The binder covers a surface where a helix of the target runs beside an exposed strand, forming a hydrophobic strip bordered by charged residues. The target is a putative pterin-4-alpha-carbinolamine dehydratase from Klenkia.

Target sequence: MSRPQALSDGEVAAAVAELTHWDGDAQGIYRRLEFDSFRAAVDTVVQIAEVAEEMDHHPDLDIRYTSVRVAVVTHDAGGVTELDLELARRVDAIHPGSNDG

Starting minibinder, 77 residues: MSEEEREAAREYRAALRKMGVELPEEEDAEEVEVPLDELERNPEMRRLLEKHGGLVALLMALREPFGFPRIRIKWSR

All structures and outcomes here come from computed predictions, not from measurements.

At the start, the binder's fourth helix lays Leu55, Val56, Leu59 and Met60 across target Phe38, Arg39, Val42 and Val46. On its second strand, Ile71 and Ile73 form backbone hydrogen bonds with target Ile63 and Leu61, and Trp75 follows in a loop. Every edit is made to the binder.

## Mutant 1

Is the mutant combining leucine 36 to isoleucine, methionine 60 to valine and arginine 70 to lysine predicted to be affinity-enhancing, affinity-reducing or neutral?

Neutral, so the starting design remains the running best. Ile36 grazes target Ala49, as leucine does. The shorter Val60 keeps target Val42 but loses Phe38 and Arg39, and Lys70 touches target Asp62 without arginine's salt bridge. Together these losses seem affordable.

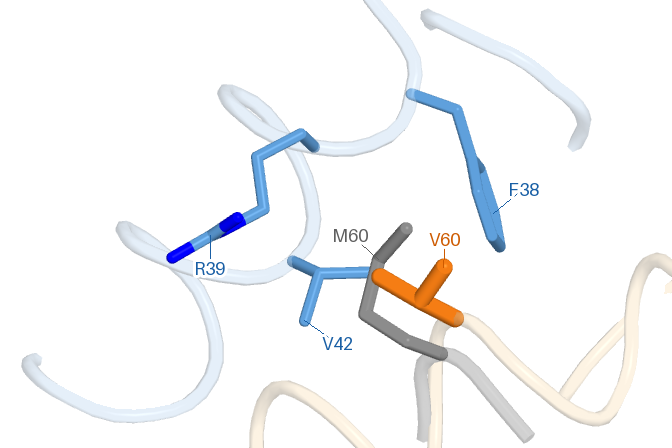
Methionine 60 to valine beside target Phe38, Arg39 and Val42, with the old side chain gray, the new one orange and target residues blue. Only one of the repeated predictions is pictured each time, with dashes for its possible hydrogen bonds; a bond that most other predictions lack is treated as absent in the text.

## Mutant 2

Which is predicted to bind more strongly, proline 65 to valine or the running best?

The mutant appears stronger and becomes the running best. Neither residue makes steady contact with the target, but removing proline may let the fourth helix settle differently. Binder Arg63 gains target Tyr65, binder Lys74 forms a salt bridge with target Asp60, and binder Trp75 moves its hydrogen bond from target Pro59 to Glu53. Binder Phe68 leaves the interface.

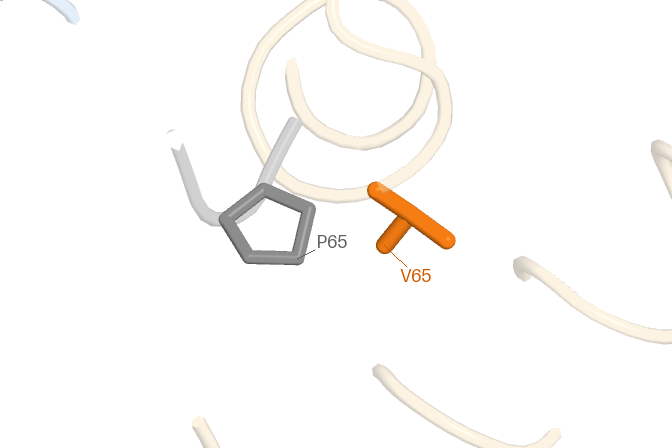
Proline 65 to valine, with the old binder overlaid on the new pose and no target residue near enough to draw.

## Mutant 3

What do proline 69 to serine and arginine 77 to methionine do to predicted binding?

Nothing notable, and neither is kept. Ser69, in a loop, skims the target as proline does. Met77 gives up arginine's salt bridges to target Glu53 and Asp56, suggesting that these pairings at the chain's end contribute little.

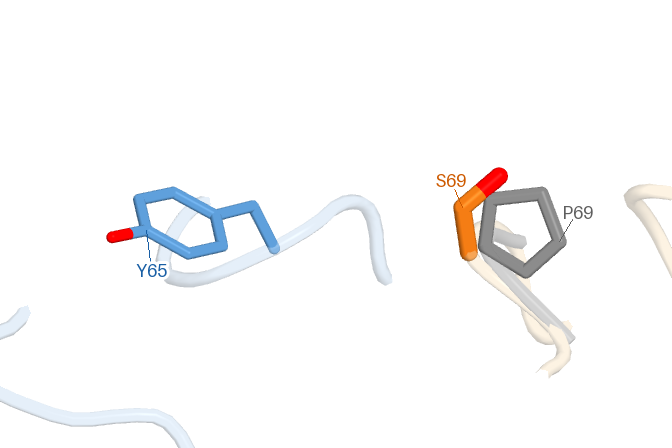
Proline 69 to serine beside target Tyr65.

## Mutant 4

Does lysine 74 to arginine count as affinity-enhancing, affinity-reducing or affinity-neutral?

It is predicted to be affinity-neutral and is set aside. Lysine on this strand forms a salt bridge with target Asp60, whereas arginine only brushes it. In this setting the bridge appears dispensable.

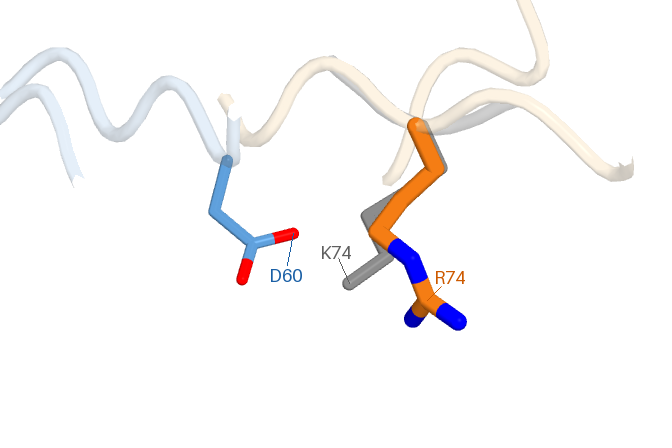
Lysine 74 to arginine beside target Asp60.

## Mutant 5

True or false: leucine 55 to glutamate with isoleucine 71 to valine would boost affinity?

False; predicted affinity falls sharply, and the running best stands. Leu55 normally rests on target Val46, and Ile71 on target Phe38 and Ile63. The mutant cannot be placed reliably. A charge against a hydrophobic patch is a plausible cause, though shortening Ile71 may also matter.

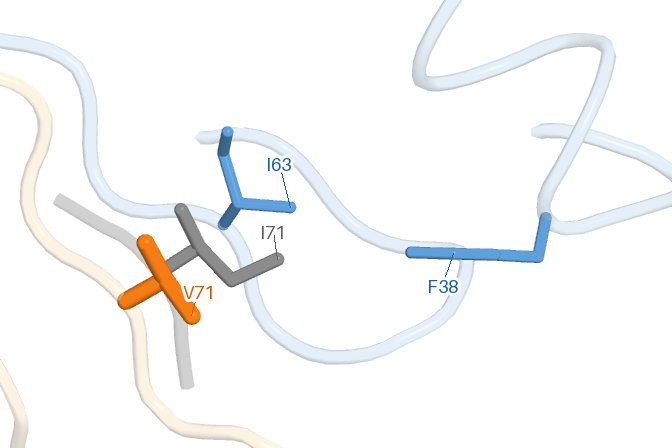
Isoleucine 71 to valine with target Phe38 and Ile63.

## Mutant 6

How should valine 56 to leucine with arginine 77 to tyrosine be classified: enhancing, reducing or neutral?

The pair is modelled as affinity-reducing and is dropped. Leu56 keeps target Arg39 and Val42 but loses Val46, while Tyr77 trades salt bridges for packing against target His58 and His75. Since methionine is tolerated at binder position 77, a poorer fit at 56 seems likelier, but tyrosine is not ruled out.

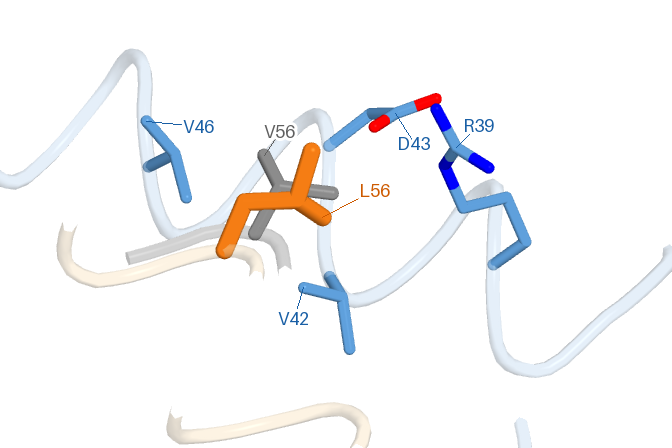
Valine 56 to leucine among target Arg39, Val42, Asp43 and Val46.

## Mutant 7

How does leucine 36 to phenylalanine with isoleucine 71 to histidine rank against the running best?

The running best is predicted to bind far more strongly, and it stays. No dependable bound arrangement emerges for the mutant. Polar histidine probably suits target Phe38 and Ile63 less well than isoleucine, and Phe36 could crowd the binder's second helix, where leucine only grazes target Ala49.

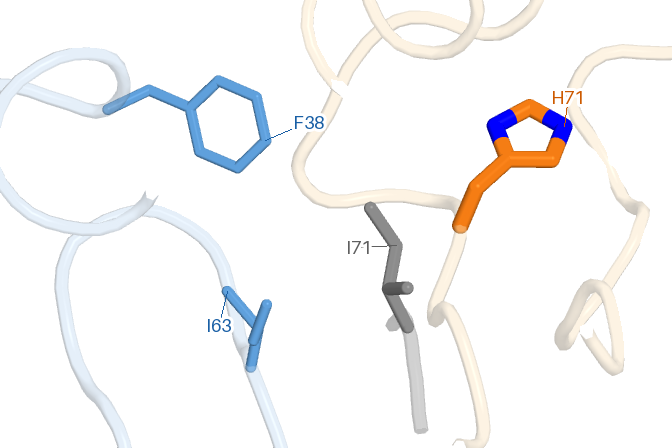
Isoleucine 71 to histidine, overlaid on the earlier design's pose, with target Phe38 and Ile63.

## Mutant 8

What happens to binding with proline 69 to valine and arginine 77 to leucine?

Predicted binding holds steady, so the running best is unchanged. Val69 now leans on target Tyr65, while Leu77 has no lasting contact. A small gain might offset a small loss, or neither may matter much.

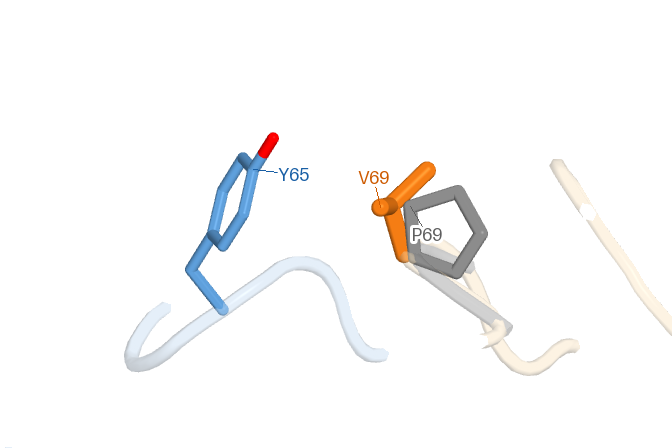
Proline 69 to valine beside target Tyr65.

## Mutant 9

Which category fits leucine 36 to glutamine, leucine 55 to valine and isoleucine 71 to tyrosine together: enhancing, reducing or neutral?

They are strongly affinity-reducing in the prediction, and none is retained. Without a trustworthy complex, the new contacts are unknown. Tyrosine may be too bulky for Ile71's place, Val55 may fall short of target Val46, and polar Gln36 may unsettle the binder's own packing.

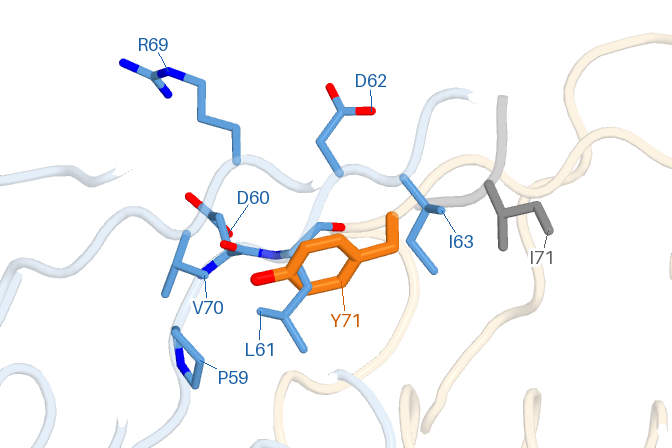
Isoleucine 71 to tyrosine, overlaid on the earlier design's pose, near target residues including Leu61, Asp62 and Ile63.

## Mutant 10

Is it true that leucine 36 to isoleucine, leucine 55 to methionine, isoleucine 71 to alanine and tryptophan 75 to arginine would raise affinity?

No; computed affinity drops steeply, no convincing complex forms, and the edits are discarded. In the running best, Trp75 nestles against target Ala49, Ala52, His58, Pro59 and Leu61, a largely nonpolar site that arginine probably fills poorly. Alanine also removes most of Ile71's side chain. Ile36 is tolerated in mutant 1, but blame cannot be divided among the edits.

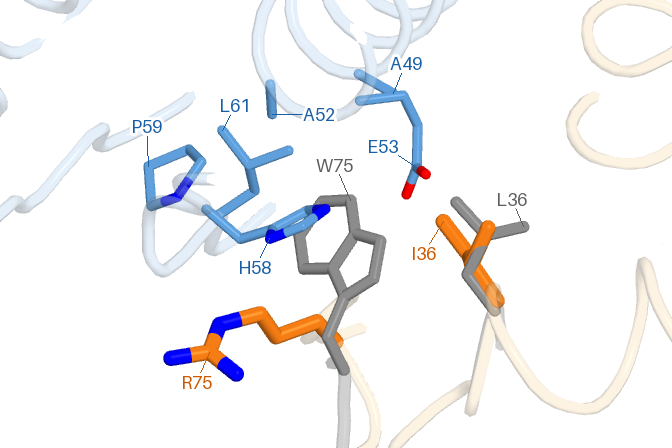
Tryptophan 75 to arginine and leucine 36 to isoleucine, with target Ala49, Ala52, Glu53, His58, Pro59 and Leu61.

## Mutant 11

Is phenylalanine 68 to alanine with proline 69 to lysine best classed as enhancing, reducing or neutral?

It is predicted to be affinity-enhancing, and both edits carry forward. Position 68 stays off the target and position 69 still only skims it, so their contacts do not explain the gain. A more pliable loop may help the adjoining strand settle: binder Ile73 gains target Val45, although binder Lys74 loses its salt bridge.

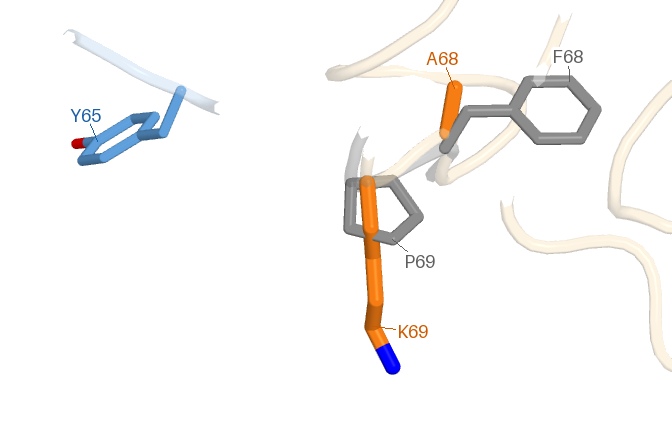
Proline 69 to lysine and phenylalanine 68 to alanine, with target Tyr65.

## Mutant 12

Which should bind more strongly, the running best or a mutant with glutamate 50 to arginine, arginine 63 to histidine, arginine 70 to glutamate and lysine 74 to arginine?

The mutant is modelled as stronger and becomes the running best. Arg74 forms salt bridges with target Asp60 and Asp62 and a hydrogen bond to the backbone of target Leu61. Glu70 removes a positive charge from beside target Arg64, but replaces a salt bridge to target Asp62 with a like-charge pairing. His63 keeps target Phe38 and Tyr65, and Arg50 makes no steady contact. Because Arg74 alone is neutral in mutant 4, it may need the changed surroundings, perhaps the release of target Asp62 by binder Arg70.

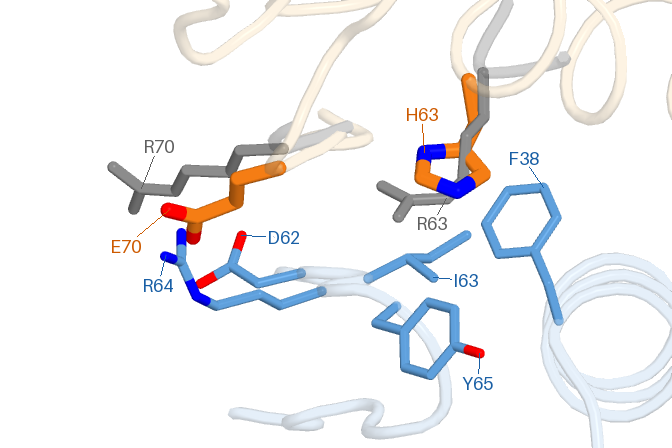
Arginine 70 to glutamate and arginine 63 to histidine, with target Phe38, Asp62, Ile63, Arg64 and Tyr65.

## Mutant 13

What do lysine 69 to tyrosine and arginine 74 to asparagine do to binding?

They weaken predicted binding and are not kept. Tyr69 adds packing against target Arg64 and Tyr65, plus a backbone hydrogen bond to the latter. The short, uncharged Asn74 loses all of arginine's contacts, which probably outweighs those additions.

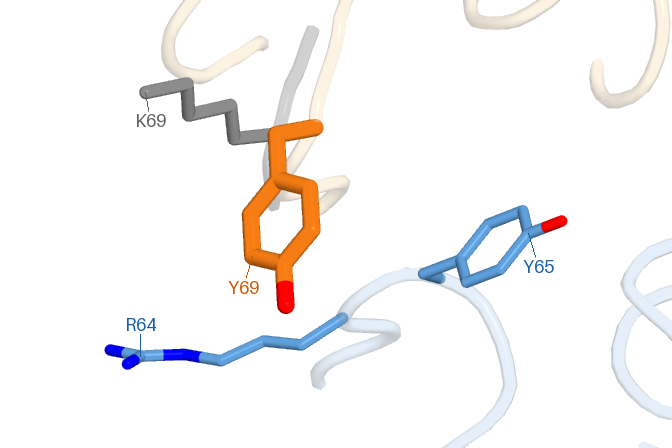
Lysine 69 to tyrosine beside target Arg64 and Tyr65.

## Mutant 14

Taken together, are leucine 55 to tryptophan, glutamate 64 to phenylalanine, arginine 72 to tyrosine and tryptophan 75 to aspartate enhancing, reducing or neutral?

They are computed to be affinity-reducing, so the running best holds. Asp75 retains only target His58 from tryptophan's site, and Trp55 makes scant contact with target Val46. Binder Val56 and Met60 also lose some packing. New contacts from Phe64 to target Phe38 and from Tyr72 to target Asp62 apparently cannot compensate.

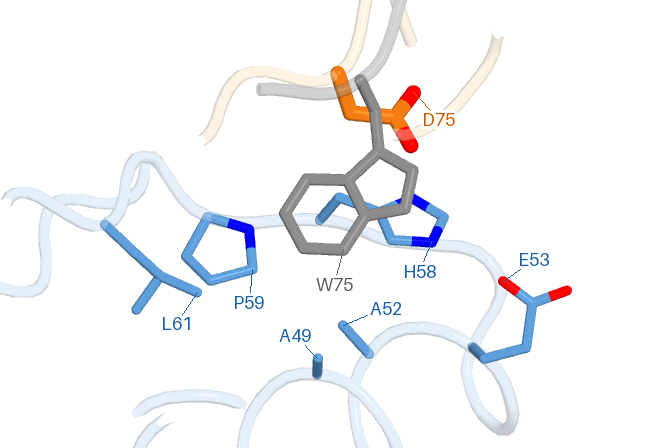
Tryptophan 75 to aspartate, with target Ala49, Ala52, Glu53, His58, Pro59 and Leu61.

## Mutant 15

True or false: tyrosine 12 to phenylalanine with glutamate 26 to aspartate would boost affinity?

True; predicted affinity goes up, and both edits join the running best. These positions, in the first helix and a loop, have no steady target contact before or after, so contacts offer no explanation.

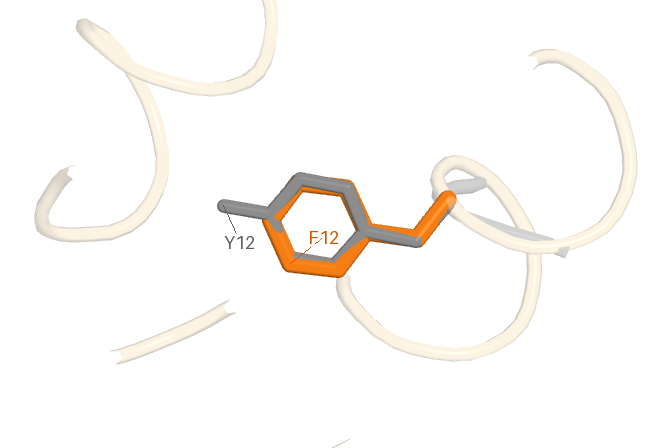
Tyrosine 12 to phenylalanine, with no target residue near enough to draw.

## Mutant 16

Is a mutant with glutamate 27 to asparagine, valine 34 to leucine and alanine 61 to isoleucine affinity-enhancing, affinity-reducing or neutral?

It is predicted to be affinity-enhancing, and all three edits are kept. They lie in a loop, the first strand and the fourth helix, and neither old nor new residues engage the target. The larger Leu34 and Ile61 might improve the binder's internal packing, but that is conjecture.

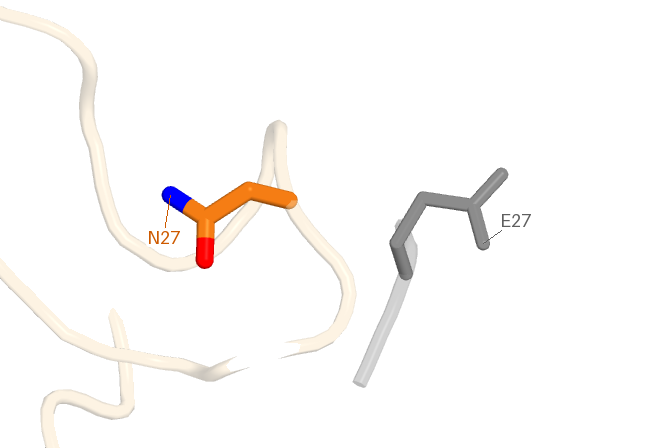
Glutamate 27 to asparagine, with the old binder overlaid on the new pose and no target residue near enough to draw.

## The design and its target

Mutant 16 is the best design overall, carrying forward the edits of mutants 2, 11, 12 and 15. It ranks far above the start, and its interface is predicted with confidence.

Its sequence: MSEEEREAAREFRAALRKMGVELPEDNDAEEVELPLDELERNPEMRRLLRKHGGLVALLMILHEVFGAKEIRIRWSR

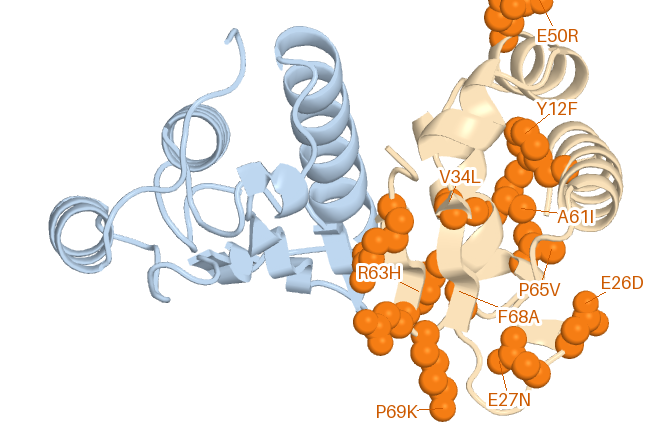
The whole final complex, with the target pale blue, the binder pale orange and side chains that differ from the start as orange spheres.

What does this target want from a binder? Against its helix, the predictions favor medium-sized hydrophobic side chains: binder Leu55, Val56, Leu59 and Met60, with His63 on target Phe38. Along its strand, they favor backbone pairing from binder Ile71 and Ile73. They also favor a long, positive Arg74 reaching target Asp60 and Asp62, in the company of binder Glu70, which ends up bridging to target Arg64. A large aromatic, binder Trp75, fills the site around target Ala49 and Pro59.

The predictions disfavor charged replacements for binder Leu55 or Trp75, and a short, neutral one for Arg74. Every mutant that alters Ile71 fares far worse, although none of these edits is tested alone. Binder positions 69 and 77 are more forgiving. Several gains come from residues that scarcely meet the target, so the predictions favor preserving the hydrophobic face and paired strand while varying the scaffold behind them.